Interviewer: The chemical problem here is a patch of mixed character. On the target, UPF0235 protein HKO70_01645, positive Arg10, Arg71 and Arg92 lie among negative Glu8, Asp28 and Glu89, around a loop with Trp24, Pro26 and Ala27. How does an antibody satisfy charges of both signs and still cover the loop? Here is the target, then the starting antibody.

Target: MADPLRFEVRVRPRARSTSVGGTWGPADALVVSVTAPAVDGQGNRAVLKLLASALHVRPRQLSIASGAHHRSKVIELSDPPPGTRDRLEHLRVDPG

Starting design: VH: EVQLQQSGPELVKPGASVKVSCKASGYTFTDYAMYWVKQNHGESLEWIAYINYFRGRAFYNQKFQGKATVTLDKSSSTAFMHLNSLTSEDSAVYYCARSRDSLEFWGQGTLVTVSA VL: QAVVTQESALTTSPGETVTLTCRSSTGADFGGYYVNWVQEKPDHLFSGLIGVMNSRLPGVPARFSGSLTGDKAVLTITGAQTEDEAIYFCALIYNKGLVFGGGTKLTVL

In silico complex, binder last:
């Protein structure tokens, strides 16, 4: 069982389409683009669903550790599969 | 306790270069970016650059492109800013400031005086 | 990128509540930024007060609070003290950059 992994995301709301990729700001937060407003419960579920798909994990492995009502969020992934850190870096370098 | 200790004041002639250091302690150096800021004669603040420690990438205010170069040394937990081709307009106090999402901690400032 | 304005100077008295304003000159929404408040005390002593999500930074007295609505950020000092005499900057972190307001000189008489 692997230790939890935390990483930062920056939500881009009201995008034309959904995507995961690229970075924002001084901490290279991973960009998640959603078509909905960023800061409500449905927006949060959409973000976690997109991340789960992009990271090849189950949605229940992901939670919002902080920033539920903000564009900038800290995500926690429980029991990350091997190679998850490399997969995150790949997503960061792929402009979304 | 987080500390950002900057190098001492510089008195230099026009056309010279200076290198300002900012030594970090009390936190994990590679978890934060370092910003560099110019204060003109105790007045306005201008952002110069920041360096991202996750990939070692620097980003510059267009006004300071060609003037400033920022680097880091992870082994000494020290950030550097090099200013070239100095003129009297570069006389200012220069700060480093640590950030991830907040500009919480600042260095004490480095006075650079360019005098003929 | 945002152009921000602040009051150039404000005067208050000990015990009073004072508000300092940082506003986008273009009406741009501040949601695209990490909005910060920074204090400069005499002899170039800078420290952060309020960070992202209006968080009060470590060691900052409870009398300081921030709020953010659209194109306006507000720093409130509830029960100002003489040691609060300083210059206050709003600072907006954005992707690949940072912009400062012009600073507000607060005098406490």
């Amino acid at each position: 069982m692997a230790d939890p992994l935390r990483f930062e995301v920056r939500v881009r709301p009201r995008a034309r389409s959904t995507s995961v990729g690229g970075t924002w700001g001084p901490a290279d937060a991973l960009v998640v683009s959603v078509t909905a407003p960023a800061v409500d419960g449905q927006g949060n579920r959409a973000v976690l669903k997109l991340l789960a798909s992009a990271l090849h994990v189950r949605p229940r492995q992901l939670s919002i550790a902080s920033g539920a009502h903000h564009r900038s969020k800290v995500i926690e992934l429980s029991d990350p599969p091997p190679g998850t850190r490399d997969r995150l870096e790949h997503l960061r370098v792929d402009p979304g | 306790e987080v500390q950002l200790q900057q190098s001492g004041p510089e008195l230099v002639k026009p056309g010279a270069s200076v290198k300002v250091s900012c030594k970090a302690s009390g936190y994990t150096f590679t978890d934060y970016a370092m910003y560099w800021v110019k204060q003109n004669h105790g007045e306005s603040l201008e952002w110069i650059a920041y360096i991202n420690y996750f990939r070692g990438r620097a980003f510059y205010n267009q006004k300071f492109q060609g003037k400033a170069t920022v680097t880091l040394d992870k082994s000494s937990s020290t950030a550097f800013m090099h200013l070239n081709s100095l003129t009297s307009e570069d006389s200012a106090v220069y700060y480093c400031a640590r950030s991830r999402d907040s500009l919480e901690f600042w260095g004490q400032g480095t006075l650079v005086t360019v005098s003929a | 990128q945002a152009v921000v304005t602040q009051e150039s100077a404000l005067t208050t008295s000990p015990g009073e509540t004072v508000t300092l304003t940082c506003r986008s000159s273009t009406g741009a929404d501040f949601g695209g930024y990490y909005v910060n408040w920074v204090q400069e005390k005499p002899d170039h002593l800078f420290s952060g007060l309020i960070g992202v999500m209006n968080s009060r930074l470590p060691g900052v007295p409870a009398r300081f609070s921030g709020s953010l609505t659209g194109d306006k950020a507000v720093l409130t000092i509830t029960g100002a003290q003489t040691e609060d005499e300083a210059i206050y900057f709003c600072a907006l972190i954005y992707n690949k950059g940072l912009v400062f307001g012009g600073g507000t000189k607060l005098t406490v008489l």

Designer: Residues are numbered sequentially along each chain. Structures and outcomes alike are computed: each verdict is a predicted shift in binding, and nobody has measured it. Each candidate alters the working design, meaning the best so far.

Interviewer: If serine in place of heavy-chain Phe29 and glycine in place of heavy-chain Arg100 were the only differences from the working design, would predicted binding remain the same?

Designer: No, it is predicted to decrease, so the start stays. Arg100, in the third heavy-chain loop, forms a salt bridge with the target's Glu8 and rests against its Ala27. Phe29 has no steady contact. Neither replacement can be placed reliably. Glycine has no charge to offer Glu8, a likely part of the loss, though the edits came together.

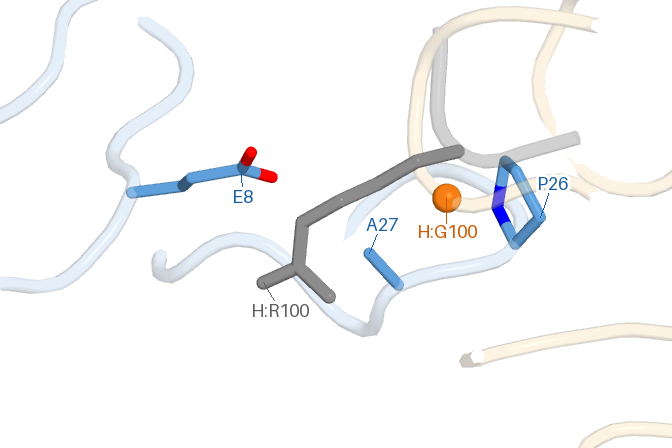
Glycine in place of heavy-chain Arg100, near the target's Glu8, Pro26 and Ala27; old side chain gray, new one orange, target residues blue. These views use one predicted model apiece and draw its polar contacts as dashes; some don't hold up in repeat predictions, and the text doesn't count them.

Interviewer: Next, alanine in place of heavy-chain Ser99, with aspartate in place of light-chain Gly32 and of light-chain Asn95. Does this make the modelled association less stable?

Designer: No, it is predicted to become more stable, and all three edits carry forward. Gly32, in the first light-chain loop, gives a backbone hydrogen bond to the target's Arg10; Asp32 instead forms a salt bridge with its Arg71. Asp95 keeps what Asn95 had: packing on Trp24 and a hydrogen bond to Gly25's backbone. Residue 99 has no steady contact either way. The new negative charge facing Arg71 probably helps, but no edit is isolated.

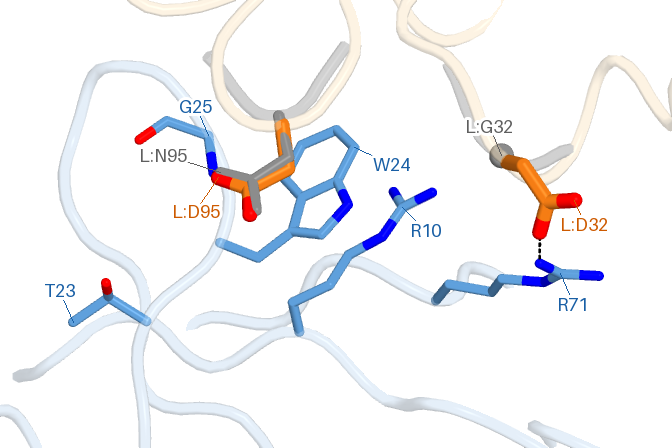
Aspartate in place of light-chain Asn95 and Gly32, with the target's Arg10, Thr23, Trp24, Gly25 and Arg71.

Interviewer: I'm curious whether three heavy-chain edits, isoleucine in place of Tyr50, leucine in place of Phe54 and isoleucine in place of Arg100, leave the target bound more firmly than the working design does.

Designer: No, far less firmly, by prediction; the working design stands. Tyr50 packs on the target's Pro26, Phe54 only grazes Asp28, and Arg100 pairs with Glu8. None of the replacements settles into a dependable position. Isoleucine cannot answer Glu8's charge, which may be one cause among three edits.

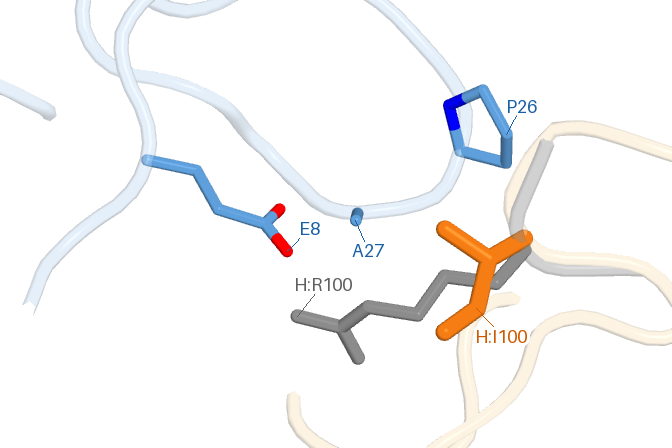
Isoleucine in place of heavy-chain Arg100, laid onto the earlier design's pose, with the target's Glu8, Pro26 and Ala27.

Interviewer: If lysine in place of heavy-chain Arg55, asparagine in place of light-chain Gly31 and tryptophan in place of light-chain Tyr33 were the only differences, would predicted binding remain the same?

Designer: No, it is predicted to decrease, and the edits are dropped. Arg55, in the second heavy-chain loop, bridges the target's Asp28 and Glu89 and packs on Val93; Lys55 keeps only Glu89. Asn31 loses Gly31's backbone hydrogen bonds to Arg10 and Arg71. Trp33, like Tyr33, makes only slight contact. The positive charge survives at 55, so the lost contacts may matter more than charge itself.

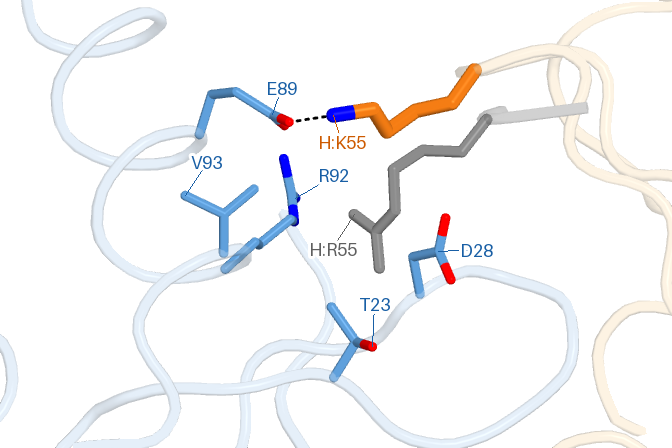
Lysine in place of heavy-chain Arg55, with the target's Thr23, Asp28, Glu89, Arg92 and Val93.

Interviewer: Now two light-chain edits: aspartate in place of Gly31 and leucine in place of Gly97. Is the modelled association less stable?

Designer: No, it is predicted to be more stable, and both edits carry forward. Asp31 keeps the backbone hydrogen bond to the target's Arg10 but not the one to Arg71. Leu97 touches nothing steadily. Elsewhere, heavy-chain Tyr50 gains a hydrogen bond to Pro26's backbone, while light-chain Asp29 loses its salt bridge with Arg71. The contacts are mixed; a second new negative charge near two arginines is a plausible reason.

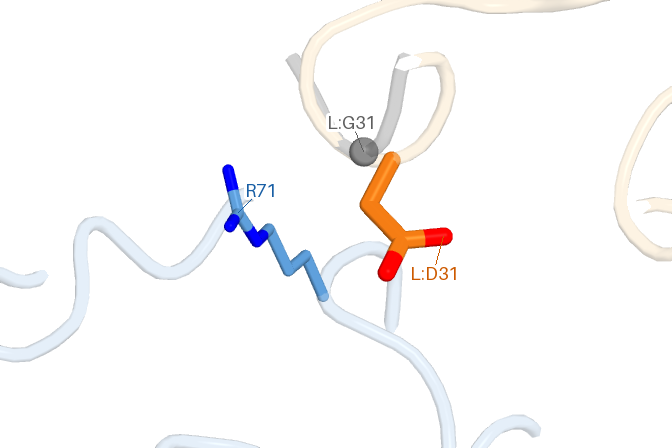
Aspartate in place of light-chain Gly31, with the target's Arg71.

Interviewer: I'm curious about three light-chain edits: glycine in place of Asp31, glycine in place of Met53 and asparagine in place of Asp95. Do they leave the target bound more firmly?

Designer: No, less firmly, by prediction, so the working design is unchanged. Gly31 merely grazes the target's Arg10 and Arg71, and Gly53 loses Met53's packing on His70. Asn95 keeps both of Asp95's contacts. Lost charge at 31 and lost bulk at 53 could each contribute.

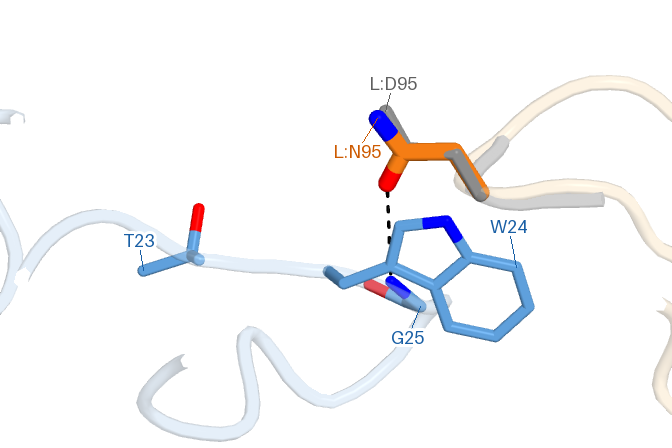
Asparagine in place of light-chain Asp95, with the target's Thr23, Trp24 and Gly25.

Interviewer: If isoleucine in place of heavy-chain Met34, glycine in place of light-chain Asp32 and tryptophan in place of light-chain Ile93 were the only differences, would predicted binding hold?

Designer: No, it is predicted to fall sharply, and nothing is kept. Asp32 has its salt bridge with the target's Arg71, and Ile93 packs on Pro26; Met34 makes no steady contact. The model gives no trustworthy placement for the new residues. Tryptophan is much larger than isoleucine and may not fit, but the blame cannot be divided.

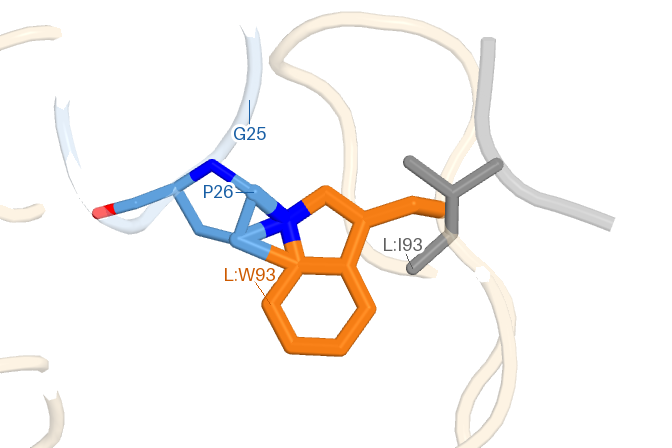
Tryptophan in place of light-chain Ile93, with the target's Gly25 and Pro26.

Interviewer: Does the next candidate, with lysine in place of heavy-chain Arg55 and asparagine in place of both light-chain Asp32 and Asp95, associate less stably?

Designer: Yes, less stably, by prediction; the working design remains. Lys55 now has only a slight touch on the target's Val93, losing Asp28 and Glu89. Asn32 swaps the salt bridge with Arg71 for a hydrogen bond, while Asn95 keeps its contacts. Heavy-chain Phe54 also loses its packing on Ala27 and Asp28. Weakened charge pairing is the likeliest thread.

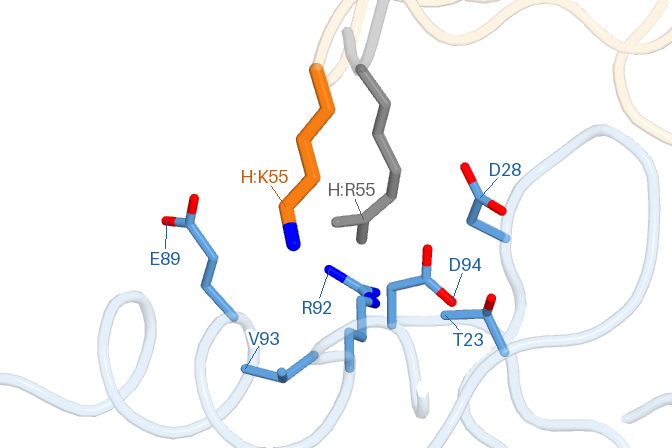
Lysine in place of heavy-chain Arg55, with the target's Thr23, Asp28, Glu89, Arg92, Val93 and Asp94.

Interviewer: I'm curious whether glycine in place of heavy-chain Arg100, glycine in place of light-chain Asp31 and arginine in place of light-chain Lys96 leave the target held more firmly.

Designer: No, far less firmly, by prediction, and all three are set aside. Gly100 loses the salt bridge with the target's Glu8, and Gly31 loses its backbone hydrogen bond to Arg10. Arg96 keeps Lys96's salt bridge with Asp28 and gains a hydrogen bond to Thr23, but gives up its contacts with Gly25. Two charged side chains vanish at once, which probably hurts.

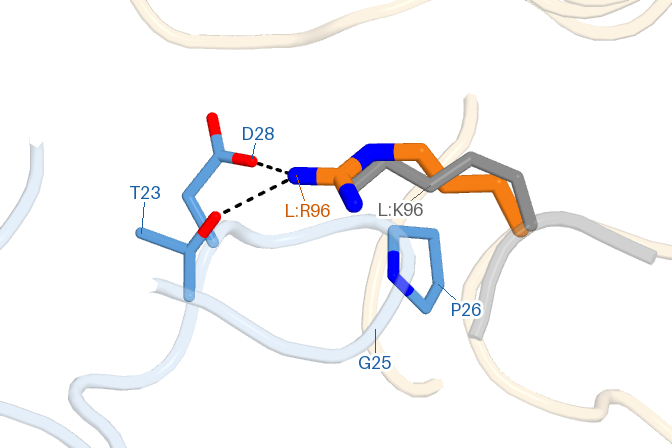
Arginine in place of light-chain Lys96, with the target's Thr23, Gly25, Pro26 and Asp28.

Interviewer: If asparagine in place of light-chain Asp32 and proline in place of light-chain Asp95 were the only differences, would predicted binding stay the same?

Designer: No, it is predicted to drop sharply; the working design stays. Asp32 pairs with the target's Arg71, and Asp95 packs on Trp24 and bonds to Gly25's backbone. Neither new residue has a pose worth trusting. Proline's side chain cannot form hydrogen bonds, so the Gly25 contact is probably lost.

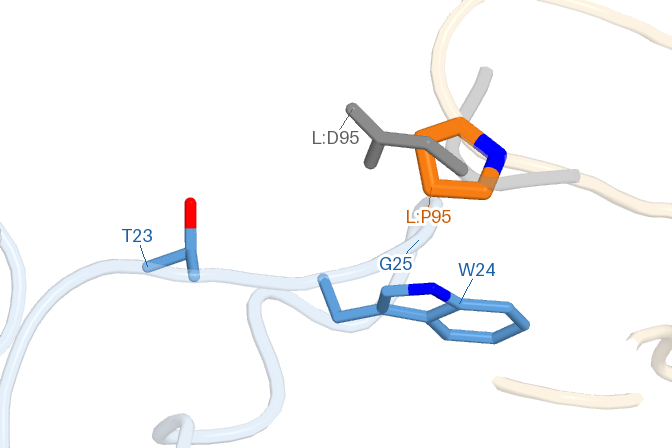
Proline in place of light-chain Asp95, with the target's Thr23, Trp24 and Gly25.

Interviewer: And glutamate in place of light-chain Asp32, with tyrosine in place of light-chain Asp95: is the association less stable?

Designer: Yes, much less stable, by prediction, so neither edit is adopted. Glu32 makes a backbone hydrogen bond to the target's Arg10 rather than a salt bridge with Arg71, which Asp31 takes over. Tyr95 still packs on Trp24 and bonds to Gly25, now backbone to backbone. Heavy-chain Phe54 loses its packing on Ala27 and Asp28. Those contacts don't fully explain so large a loss.

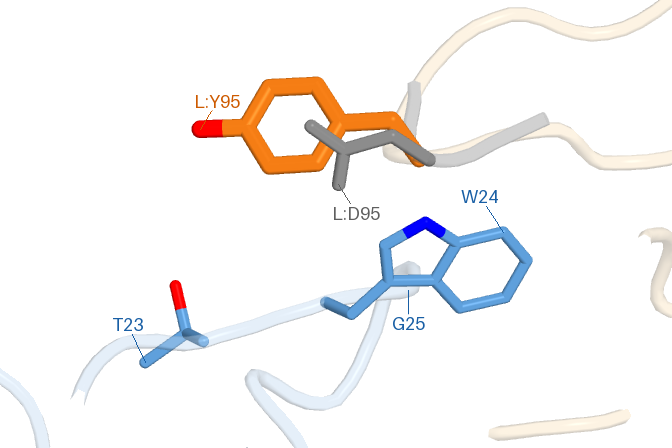
Tyrosine in place of light-chain Asp95, with the target's Thr23, Trp24 and Gly25.

Interviewer: I'm curious whether glycine in place of light-chain Asp32 and phenylalanine in place of light-chain Leu57 leave the target bound more firmly.

Designer: No, far less firmly, by prediction; the working design holds. Gly32 offers a backbone hydrogen bond to the target's Arg10, and Asp31 gives up its own to pair with Arg71. Residue 57 has no steady contact before or after. One negative charge fewer beside the arginines is a reasonable suspect, though Arg71 still has a partner.

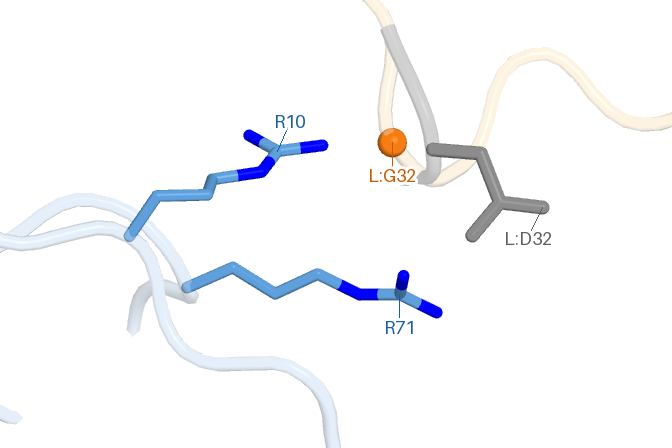
Glycine in place of light-chain Asp32, with the target's Arg10 and Arg71.

Interviewer: If leucine in place of heavy-chain Tyr50, tyrosine in place of light-chain Asp32 and lysine in place of light-chain Ile93 were the only differences, would predicted binding be unchanged?

Designer: No, it is predicted to decrease greatly, and the edits are rejected. Tyr50 packs on the target's Pro26 and bonds to its backbone, Asp32 pairs with Arg71, and Ile93 packs on Pro26. The replacements have no reliable positions. Leucine cannot supply Tyr50's hydrogen bond, and tyrosine lacks Asp32's charge; either could contribute.

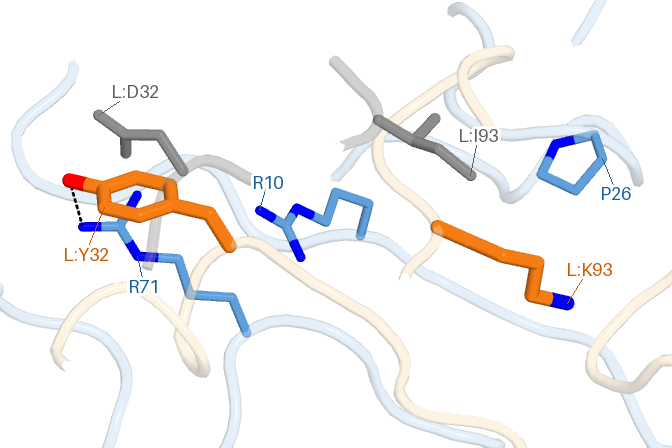
Tyrosine in place of light-chain Asp32 and lysine in place of light-chain Ile93, with the target's Arg10, Pro26 and Arg71.

Interviewer: Does glutamine in place of heavy-chain Phe54, with tryptophan in place of light-chain Tyr34 and arginine in place of light-chain Ile93, make the association less stable?

Designer: Yes, much less stable, by prediction, and the working design is kept. Phe54 packs on the target's Ala27 and Asp28, Tyr34 on Trp24 and Pro26, and Ile93 on Pro26. All three new side chains are placed too uncertainly to read. A charged arginine probably suits Pro26 less well than isoleucine does.

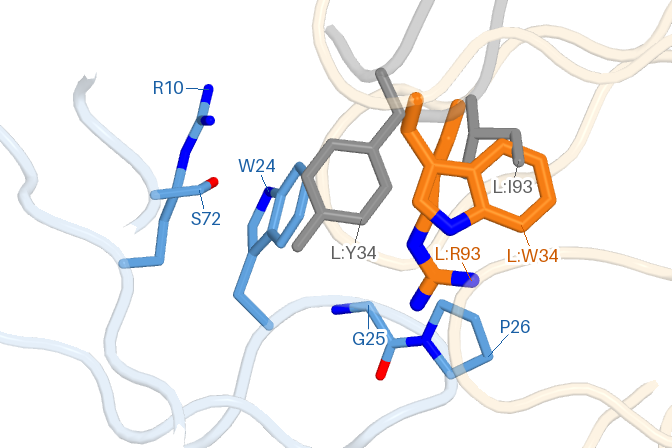
Tryptophan in place of light-chain Tyr34 and arginine in place of light-chain Ile93, with the target's Arg10, Trp24, Gly25, Pro26 and Ser72.

Interviewer: I'm curious about phenylalanine in place of both light-chain Tyr34 and Tyr94, plus leucine in place of light-chain Asp95. Is the target bound more firmly?

Designer: No, far less firmly, by prediction, so nothing carries forward. Tyr34 packs on the target's Trp24 and Pro26, Tyr94 on Trp24, and Asp95 on Trp24 with its bond to Gly25's backbone. The new poses are unreliable. Leucine cannot make that hydrogen bond, one likely cost.

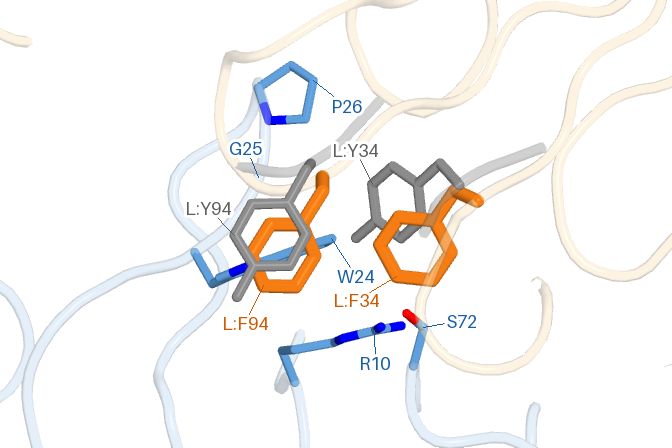
Phenylalanine in place of light-chain Tyr34 and Tyr94, laid onto the earlier design's pose, with the target's Arg10, Trp24, Gly25, Pro26 and Ser72.

Interviewer: If three heavy-chain edits, isoleucine in place of Met34, phenylalanine in place of Tyr53 and aspartate in place of Glu104, were the only differences, would predicted binding remain the same?

Designer: No, it is predicted to increase, and all three are adopted. None of these positions has a steady target contact before or after. The one recorded gain is heavy-chain Ala33 packing on the target's Pro26. The contacts don't explain the result further.

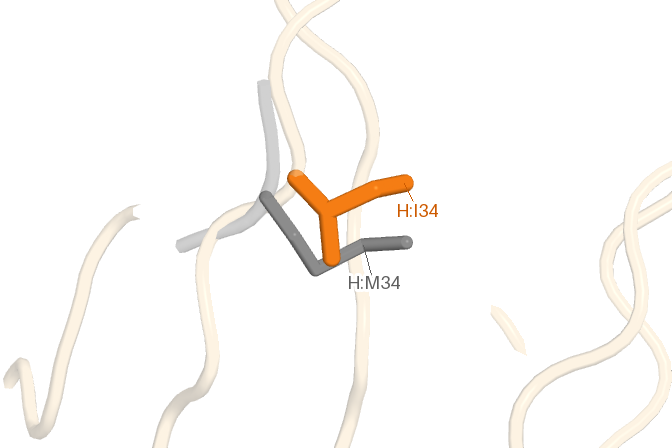
Isoleucine in place of heavy-chain Met34, with no target residue close enough to be drawn.

Interviewer: So where does the series end?

Designer: With that last candidate, the overall best, predicted to bind far better than the start. Its modelled interface carries only moderate confidence.

Final design: VH: EVQLQQSGPELVKPGASVKVSCKASGYTFTDYAIYWVKQNHGESLEWIAYINFFRGRAFYNQKFQGKATVTLDKSSSTAFMHLNSLTSEDSAVYYCARARDSLDFWGQGTLVTVSA VL: QAVVTQESALTTSPGETVTLTCRSSTGADFDDYYVNWVQEKPDHLFSGLIGVMNSRLPGVPARFSGSLTGDKAVLTITGAQTEDEAIYFCALIYDKLLVFGGGTKLTVL

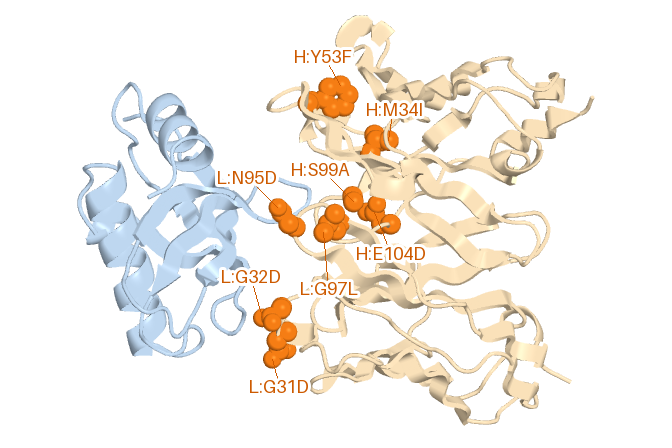
The whole final complex, target pale blue and binder pale orange, with side chains that differ from the start as orange spheres.

Interviewer: What does this target want from a binder?

Designer: The predictions favor matching each charge. In the light chain, they favor aspartate at 31 and 32, near the target's Arg10 and Arg71; at 32, asparagine, glycine, glutamate and tyrosine all appear in weaker candidates. In the heavy chain, they favor arginine at 100 for Glu8 and at 55 for Asp28 and Glu89, where lysine appears a poor stand-in. Light-chain Lys96 also pairs with Asp28.

Around the loop, they favor keeping heavy-chain Tyr50 and Phe54 and light-chain Tyr34, Ile93 and Tyr94, which cover Trp24, Pro26 and Ala27. Light-chain Asp95 belongs there too: asparagine keeps its contacts, but proline, tyrosine and leucine come with large predicted losses. What to avoid is stripping charge from the arginine-facing loop, or putting tryptophan, lysine or arginine at light-chain 93.

The doubt is that every candidate combines edits, so these are patterns across groups, not proven effects of single residues. And the last gain comes from positions without steady target contact, a reminder that a contact list doesn't capture everything.